Designing a minibinder for an Lrp/AsnC ligand binding domain

How does a small protein grip a surface that mixes backbone hydrogen-bonding groups, greasy side chains and charges? Polar groups that give up water need new partners, while nonpolar ones need a close fit. That is the problem posed by this target, an Lrp/AsnC ligand binding domain-containing protein from Paracoccaceae.

Target sequence: MRCVFVQFRCDPGRTYEVADAIYDREVVSELYSTSGEYDLIAKIYIPPEADVGHWLNEKLFDIPGISRTLTTMTFKAF

Starting binder, 73 residues: SPEEENERLIARLLAPVAEFLRSLGFSPDEIEEIVGRVLSAIRASDEDEVIITVLVRMGNNEYRLIPELKRKR

Co-folded model of the target and the binder:
């Protein structure tokens, strides 16, 4: 149970389409629209044994309309 | 001893970097080399505070480690 935050930059005019596709994958805990360099931010729980890059590629990054992503990974400090 | 405590603190700072790289599919040899370079930079610094930001870019997908790692004397 590893928590990561993924920000998505979407192709122009496709943010709602991408958001619907992300939501339909049923892997996100929370999904919000944002302003700035990215259009969406998702809170995601990933199995602790999974390769994070591979898991995200398989579950989310194949969605058409995503141009760039930024995954913020945390370590257990507390 | 203060020196032994400092080395344990440095190891605690770099363990998250190793785990981060492992979770992205880096090999043990690659991780050792990267962590070793970071460690050498920390040891060479005269600064009272060192802040480490880790970002990996794989094509259009970037991965960063939060929070930033700090060594403070």
């Amino acid at each position: 149970m590893r928590c990561v935050f993924v920000q998505f930059r979407c192709d122009p005019g496709r943010t709602y389409e991408v958001a619907d596709a992300i939501y339909d994958r049923e892997v996100v805990s929370e999904l919000y629209s944002t302003s700035g360099e990215y259009d969406l931010i998702a809170k995601i729980y990933i199995p602790p044994e999974a390769d994070v890059g591979h898991w995200l590629n398989e579950k989310l990054f194949d969605i058409p309309g995503i141009s760039r992503t930024l995954t913020t990974m945390t370590f257990k400090a507390f | 001893s203060p020196e032994e405590e400092n080395e344990r603190l440095i190891a605690r700072l770099l363990a998250p970097v190793a785990e981060f790289l492992r979770s992205l599919g880096f090999s043990p040899d690659e991780i050792e080399e990267i962590v070793g370079r970071v460690l050498s930079a920390i040891r060479a610094s005269d600064e009272d505070e060192v802040i480490i930001t880790v970002l990996v870019r794989m094509g259009n997908n970037e991965y960063r480690l939060i929070p930033e790692l700090k060594r403070k004397r």

The binder begins with its second strand paired to a target strand and its first helix alongside. All structures and binding effects here are computed, not measured, and may be mistaken. Each variant is built on the current lead and compared with it.

1. What do E62K and L65N do to the second strand? Binder Glu62 pairs its backbone with target Thr69 and Thr71 and touches Leu70, while binder Leu65 rests on target Phe75. Result: The variant scores far below the starting design. No reliable pose emerges, so lost hydrophobic packing and the charge reversal are only suspects.

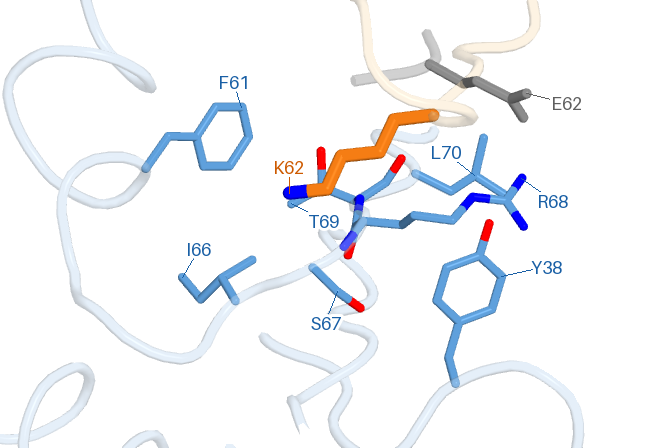
E62K laid onto the earlier pose near target Arg68, Thr69 and Leu70, with the old side chain gray, the new one orange and target residues blue. These views use one predicted model apiece and draw its polar contacts as dashes; the text follows the consensus of the predictions, so the two can differ.

2. What about two histidines, P16H and N61H? The binder's helical Pro16 lies against target Phe75, and its strand residue Asn61 touches target Phe61 and hydrogen-bonds to Thr69. Result: The pair is expected to help and becomes the current lead. Those contacts persist, and His61 adds packing on target Thr69, although binder Ile66 loses its strand contacts. A ring may fill that space better, but either change could be responsible.

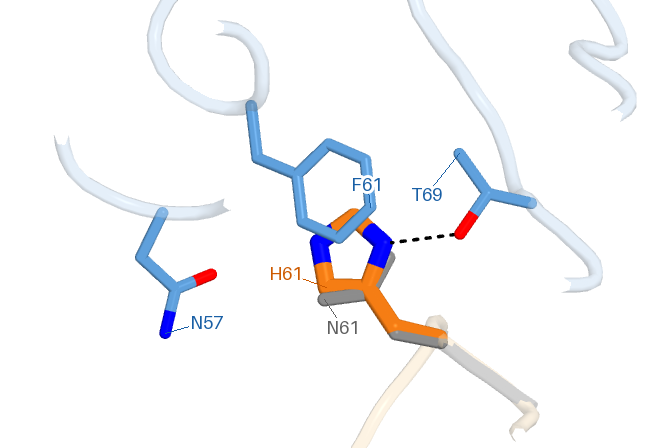
N61H beside target Asn57, Phe61 and Thr69.

3. What happens when R22W and R64G remove two arginines? In the binder's helix, Arg22 sits near the like-charged target Arg2. Binder Arg64 pairs with the target strand, packs against its Leu70 and Thr72, and hydrogen-bonds to Thr72. Result: This scores below the current lead. Trp22 finds no lasting partner, and Gly64 keeps only the backbone bonds. Glycine plausibly sacrifices both packing and strand rigidity.

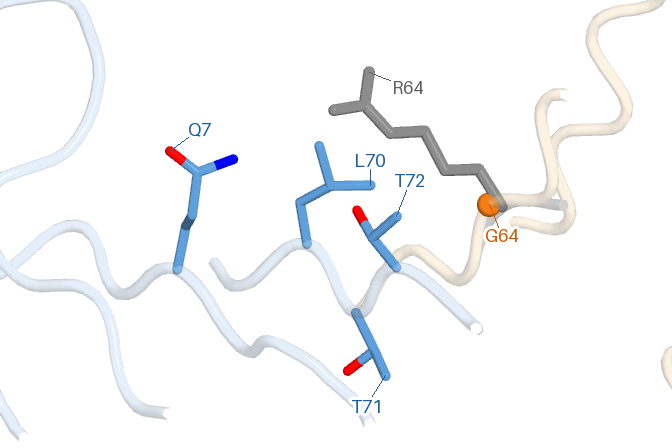
R64G beside target Leu70, Thr71 and Thr72.

4. How does the helix take R22Q and L24F? Binder Arg22 neighbors target Arg2, and binder Leu24 grazes target Asp51, Val52 and Gly53. Result: The variant scores about level and is set aside. The like-charge contact disappears, but Phe24 only brushes target Gly53, and binder Ser23 loses its backbone bond to target Val52. Small gains and losses may cancel.

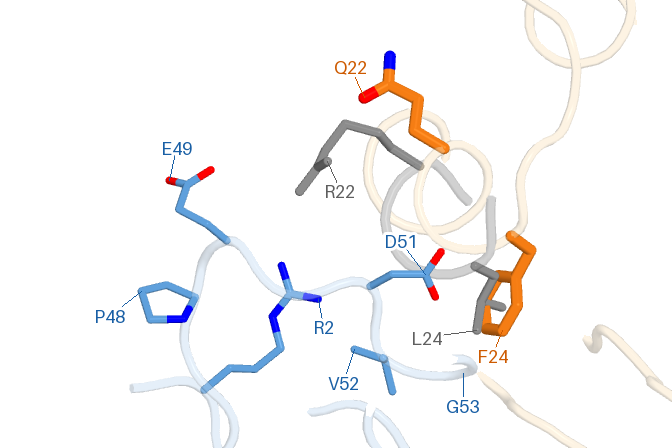
L24F and R22Q near target Arg2, Asp51, Val52 and Gly53.

5. What follows from L24D and R64K? Binder Leu24 lightly meets the start of a target helix, while binder Arg64 both packs and hydrogen-bonds at target Thr72. Result: Together they are expected to hurt. Lys64 retains the packing and backbone pairing but drops that hydrogen bond, and Asp24 has no stable target contact. Putting a charge in place of a helical leucine may also be costly.

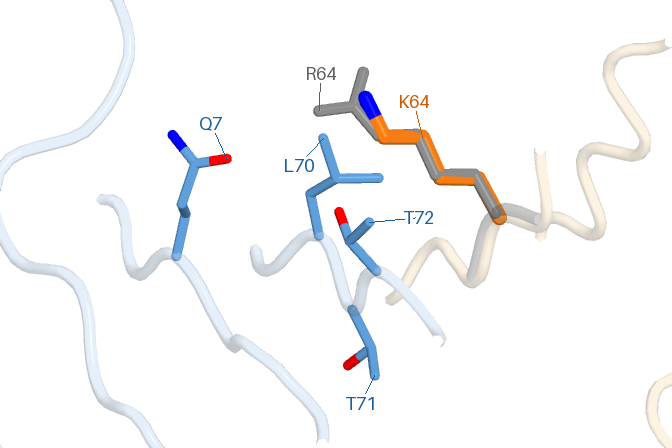
R64K beside target Leu70, Thr71 and Thr72.

6. How do the more polar S23D and I66T fare? Binder Ser23 touches target Val52 and bonds to its backbone, while binder Ile66 skims target Phe75. Result: Little difference is predicted, and the current lead stays. Asp23 forms a salt bridge with target Arg2 but also approaches target Asp51, so repulsion may offset attraction. Thr66 remains peripheral.

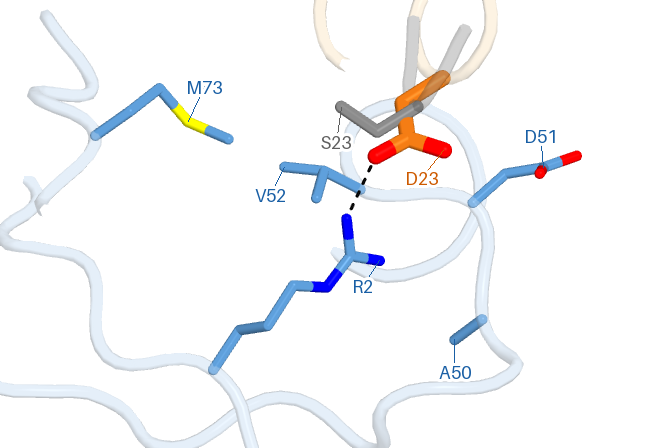
S23D near target Arg2, Asp51 and Val52.

7. What if E62A and R64T shorten two strand side chains? Both binder residues pair with the target backbone and touch its Leu70, and Arg64 also bonds to target Thr72. Result: The variant roughly ties with the current lead and is not kept. Backbone pairing and packing survive, while the bond to Thr72 goes. Neither that bond nor the two charges seem essential.

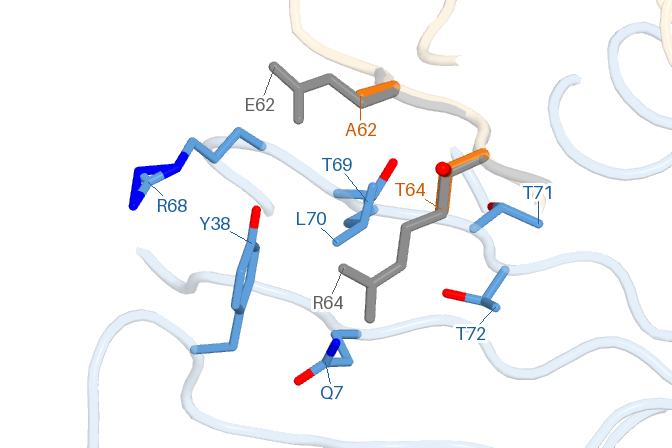
R64T and E62A along target Thr69, Leu70, Thr71 and Thr72.

8. Where do L55W and H61Q take the design? Leu55, in the binder's first strand, scarcely reaches target Leu70. Binder His61 sits against target Phe61 and Thr69, bonding to the latter. Result: It scores far below the current lead. Trp55 gains packing on Leu70, while Gln61 trades Thr69 for a bond to target Asn57. Losing Thr69 or accommodating the bulky tryptophan could explain the drop.

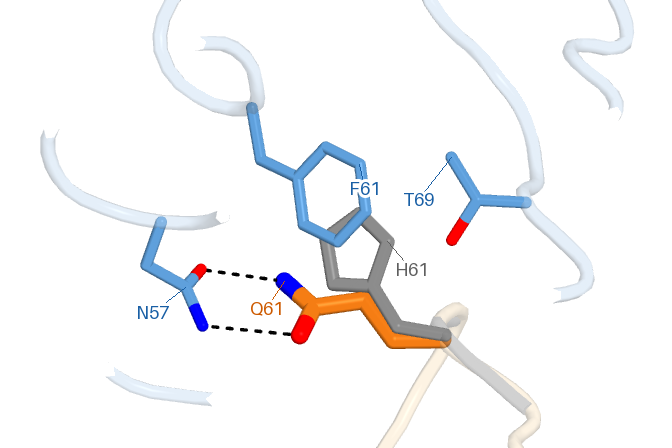
H61Q beside target Asn57, Phe61 and Thr69.

9. What should we expect from E19R with H61N? The binder's helical Glu19 forms a salt bridge with target Arg2, and its His61 covers target Phe61 and Thr69. Result: These changes are expected to hurt. Arg19 now faces a like charge, and Asn61 keeps the hydrogen bond to Thr69 without the packing. Both effects may contribute.

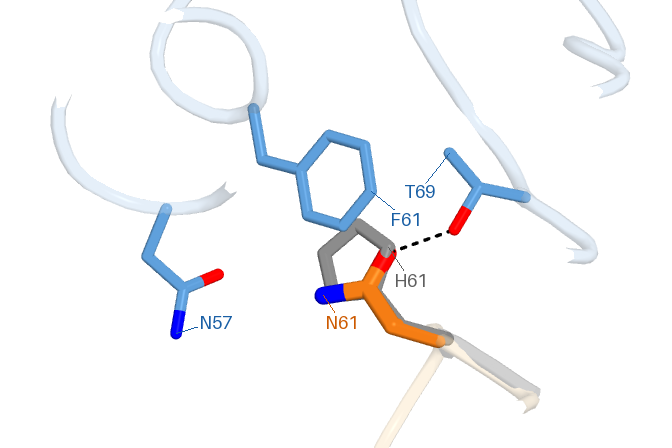
H61N beside target Asn57, Phe61 and Thr69.

10. And E19D with H61V, at the same positions? Again the contacts in question are the bridge to target Arg2 and the hold on target Phe61 and Thr69. Result: The variant scores below the current lead. Asp19 hardly reaches Arg2, probably because it is shorter. Val61 still touches target Phe61, but its side chain cannot hydrogen-bond to Thr69.

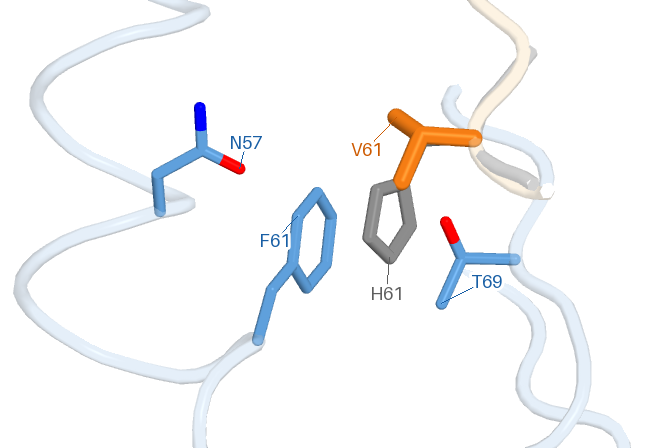
H61V beside target Asn57, Phe61 and Thr69.

11. How does the strand respond to R64F and P67V? Binder Arg64 lies across target Leu70 and Thr72, and binder Pro67 rests on target Phe75. Result: This variant scores far above the current lead and replaces it. Phe64 keeps the backbone pairing and Thr72 packing, while Val67 only brushes Phe75. The pose shifts: binder Leu13 settles onto target Phe75, Lys76 and Ala77, and binder Glu19 loses its salt bridge. Both new residues suit strands, and removing proline frees a backbone NH, so better strand geometry is a possible cause, though the two changes cannot be separated.

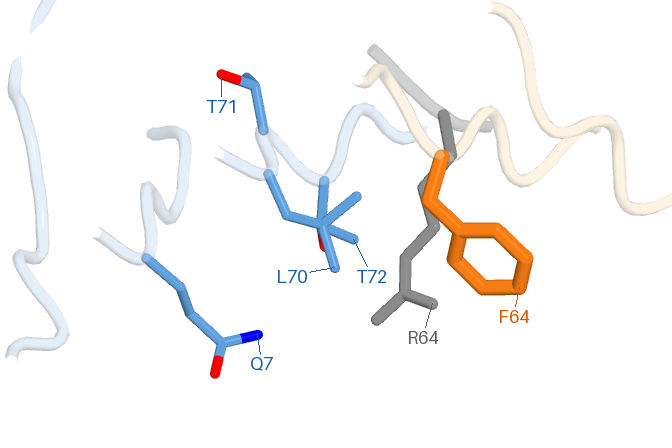
R64F beside target Leu70, Thr71 and Thr72.

12. What do two lysines, L9K and M58K, bring? The binder's helical Leu9 now touches target Phe78, while Met58 in its first strand has no persistent target partner. Result: The pair is expected to be roughly neutral and is left behind. Lys9 lies against target Ala77 and Phe78, perhaps using its hydrocarbon stem as leucine would. Lys58 stays out of the interface.

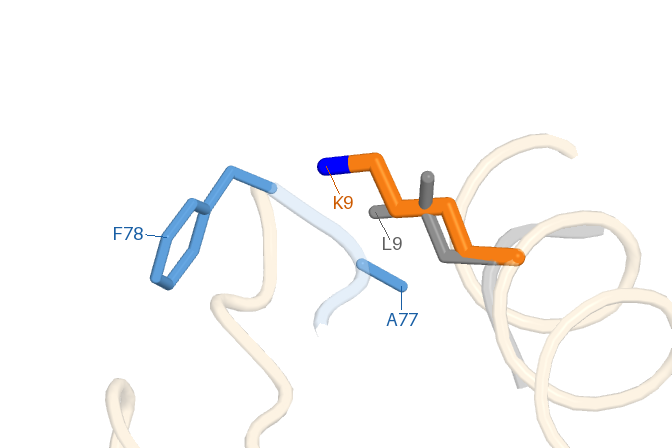
L9K beside target Ala77 and Phe78.

13. What if H61N and Y63V replace two rings? Binder His61 contacts target Phe61 and Thr69, and binder Tyr63 leans on target Thr71. Result: The changes are expected to hurt greatly. Asn61 loses packing on Thr69, and Val63 makes only glancing contact with target Leu70 and Thr71. The smaller side chains probably leave this strand poorly covered.

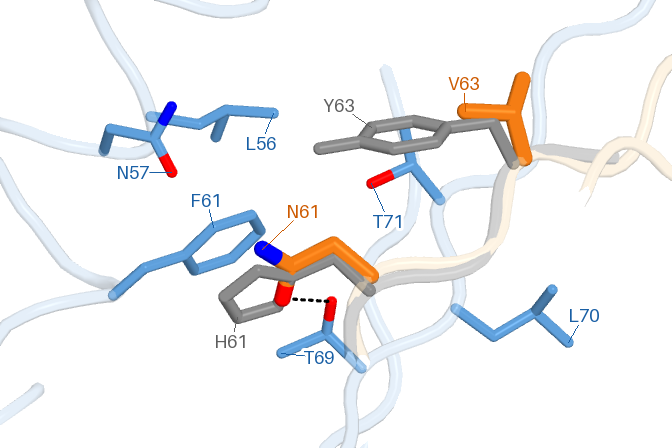
H61N and Y63V near target Phe61, Thr69, Leu70 and Thr71.

14. How do the hydrophobic swaps L13F and L65I play out? Binder Leu13 meets target Phe75, Lys76 and Ala77, while binder Leu65 spans target Met73 and Phe75. Result: The variant scores far below the current lead. The pose moves, Phe13 has no settled target contact, and Ile65 retains only Phe75. Binder Glu19 regains its salt bridge without rescuing the design. Shape seems to matter here beyond greasiness alone.

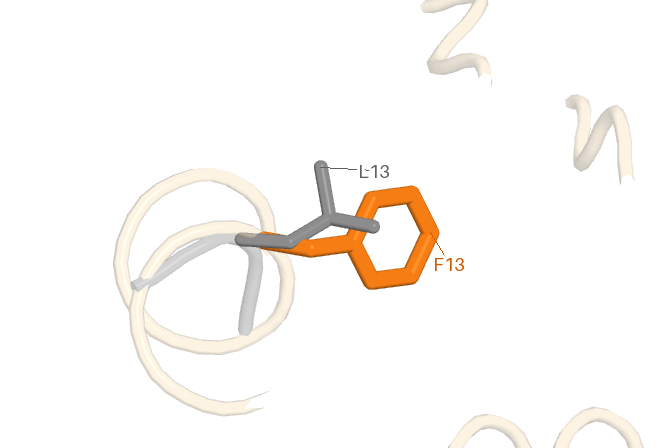
L13F with the old binder laid onto the new pose and no target residue close enough to draw.

15. What happens when L9K is paired with H16D? Binder Leu9 touches target Phe78, and binder His16 now only grazes target Phe75. Result: Scoring above the current lead, this variant takes its place. Lys9 contacts target Ala77 and Phe78, while binder Asp16 and Val67 both pack against Phe75. The tie in variant 12, which shared L9K, points toward H16D or the combination. The contacts do not explain why aspartate suits this spot.

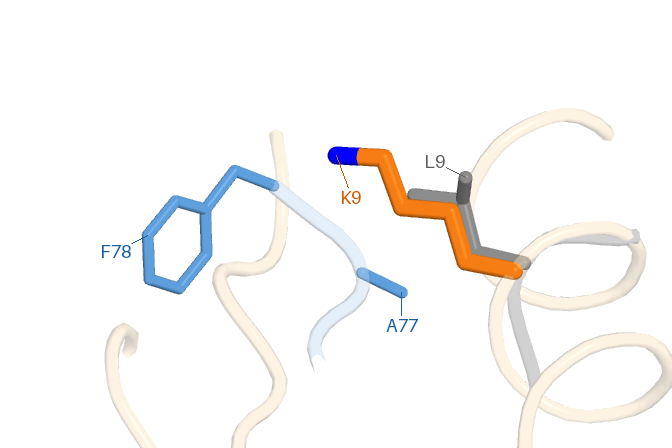
L9K near target Ala77 and Phe78.

16. What is the effect of E19R with N60D? Binder Glu19 now lacks a steady target partner. The binder's loop residue Asn60 packs against target Ser67 and Arg68 and bonds to the backbones of Ser67 and Thr69. Result: The variant scores about the same, so the current lead stands. Arg19 stays unengaged, which may be why it is tolerated in this pose. Asp60 keeps only the Thr69 backbone bond, suggesting that the other contacts add little.

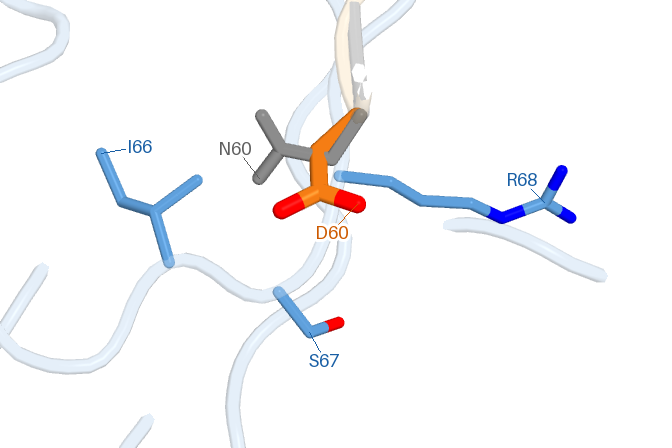
N60D beside target Ile66, Ser67 and Arg68.

The best design is variant 15, which carries L9K, P16D, N61H, R64F and P67V. It scores far above the start, and its interface is predicted with confidence.

Final sequence: SPEEENERKIARLLADVAEFLRSLGFSPDEIEEIVGRVLSAIRASDEDEVIITVLVRMGNHEYFLIVELKRKR

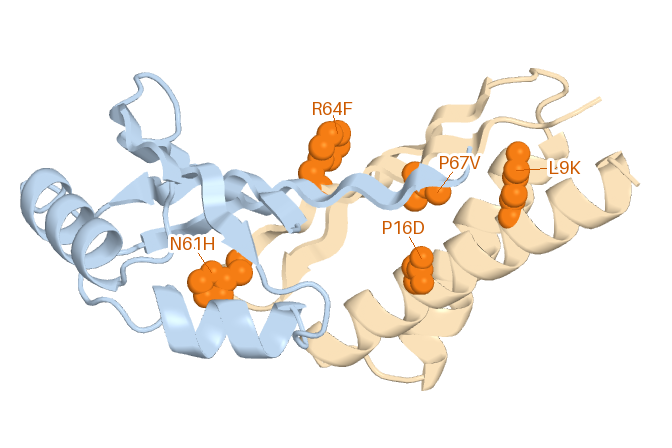
The final complex, with the target pale blue, the binder pale orange and side chains that differ from the start as orange spheres.

So what does this target want? The predictions favor a long paired strand, with binder residues 60 to 70 bonding to the target backbone from Thr69 to Ala77. Along it, they favor histidine at binder position 61 against target Phe61 and Thr69, an aromatic ring at 63, leucine at 65, and strand-forming residues such as phenylalanine and valine at 64 and 67. From the binder's helix, hydrophobic Leu13, Val17 and Phe20 join Asp16 around target Phe75, while binder Lys9 reaches target Phe78.

Because the changes come in pairs, these individual preferences remain inferences. The predictions argue against shrinking the rings at binder positions 61 and 63, putting glycine at 64, or reshaping the leucines at 13 and 65. They favor backbone pairing and close packing over preserving a salt bridge to target Arg2.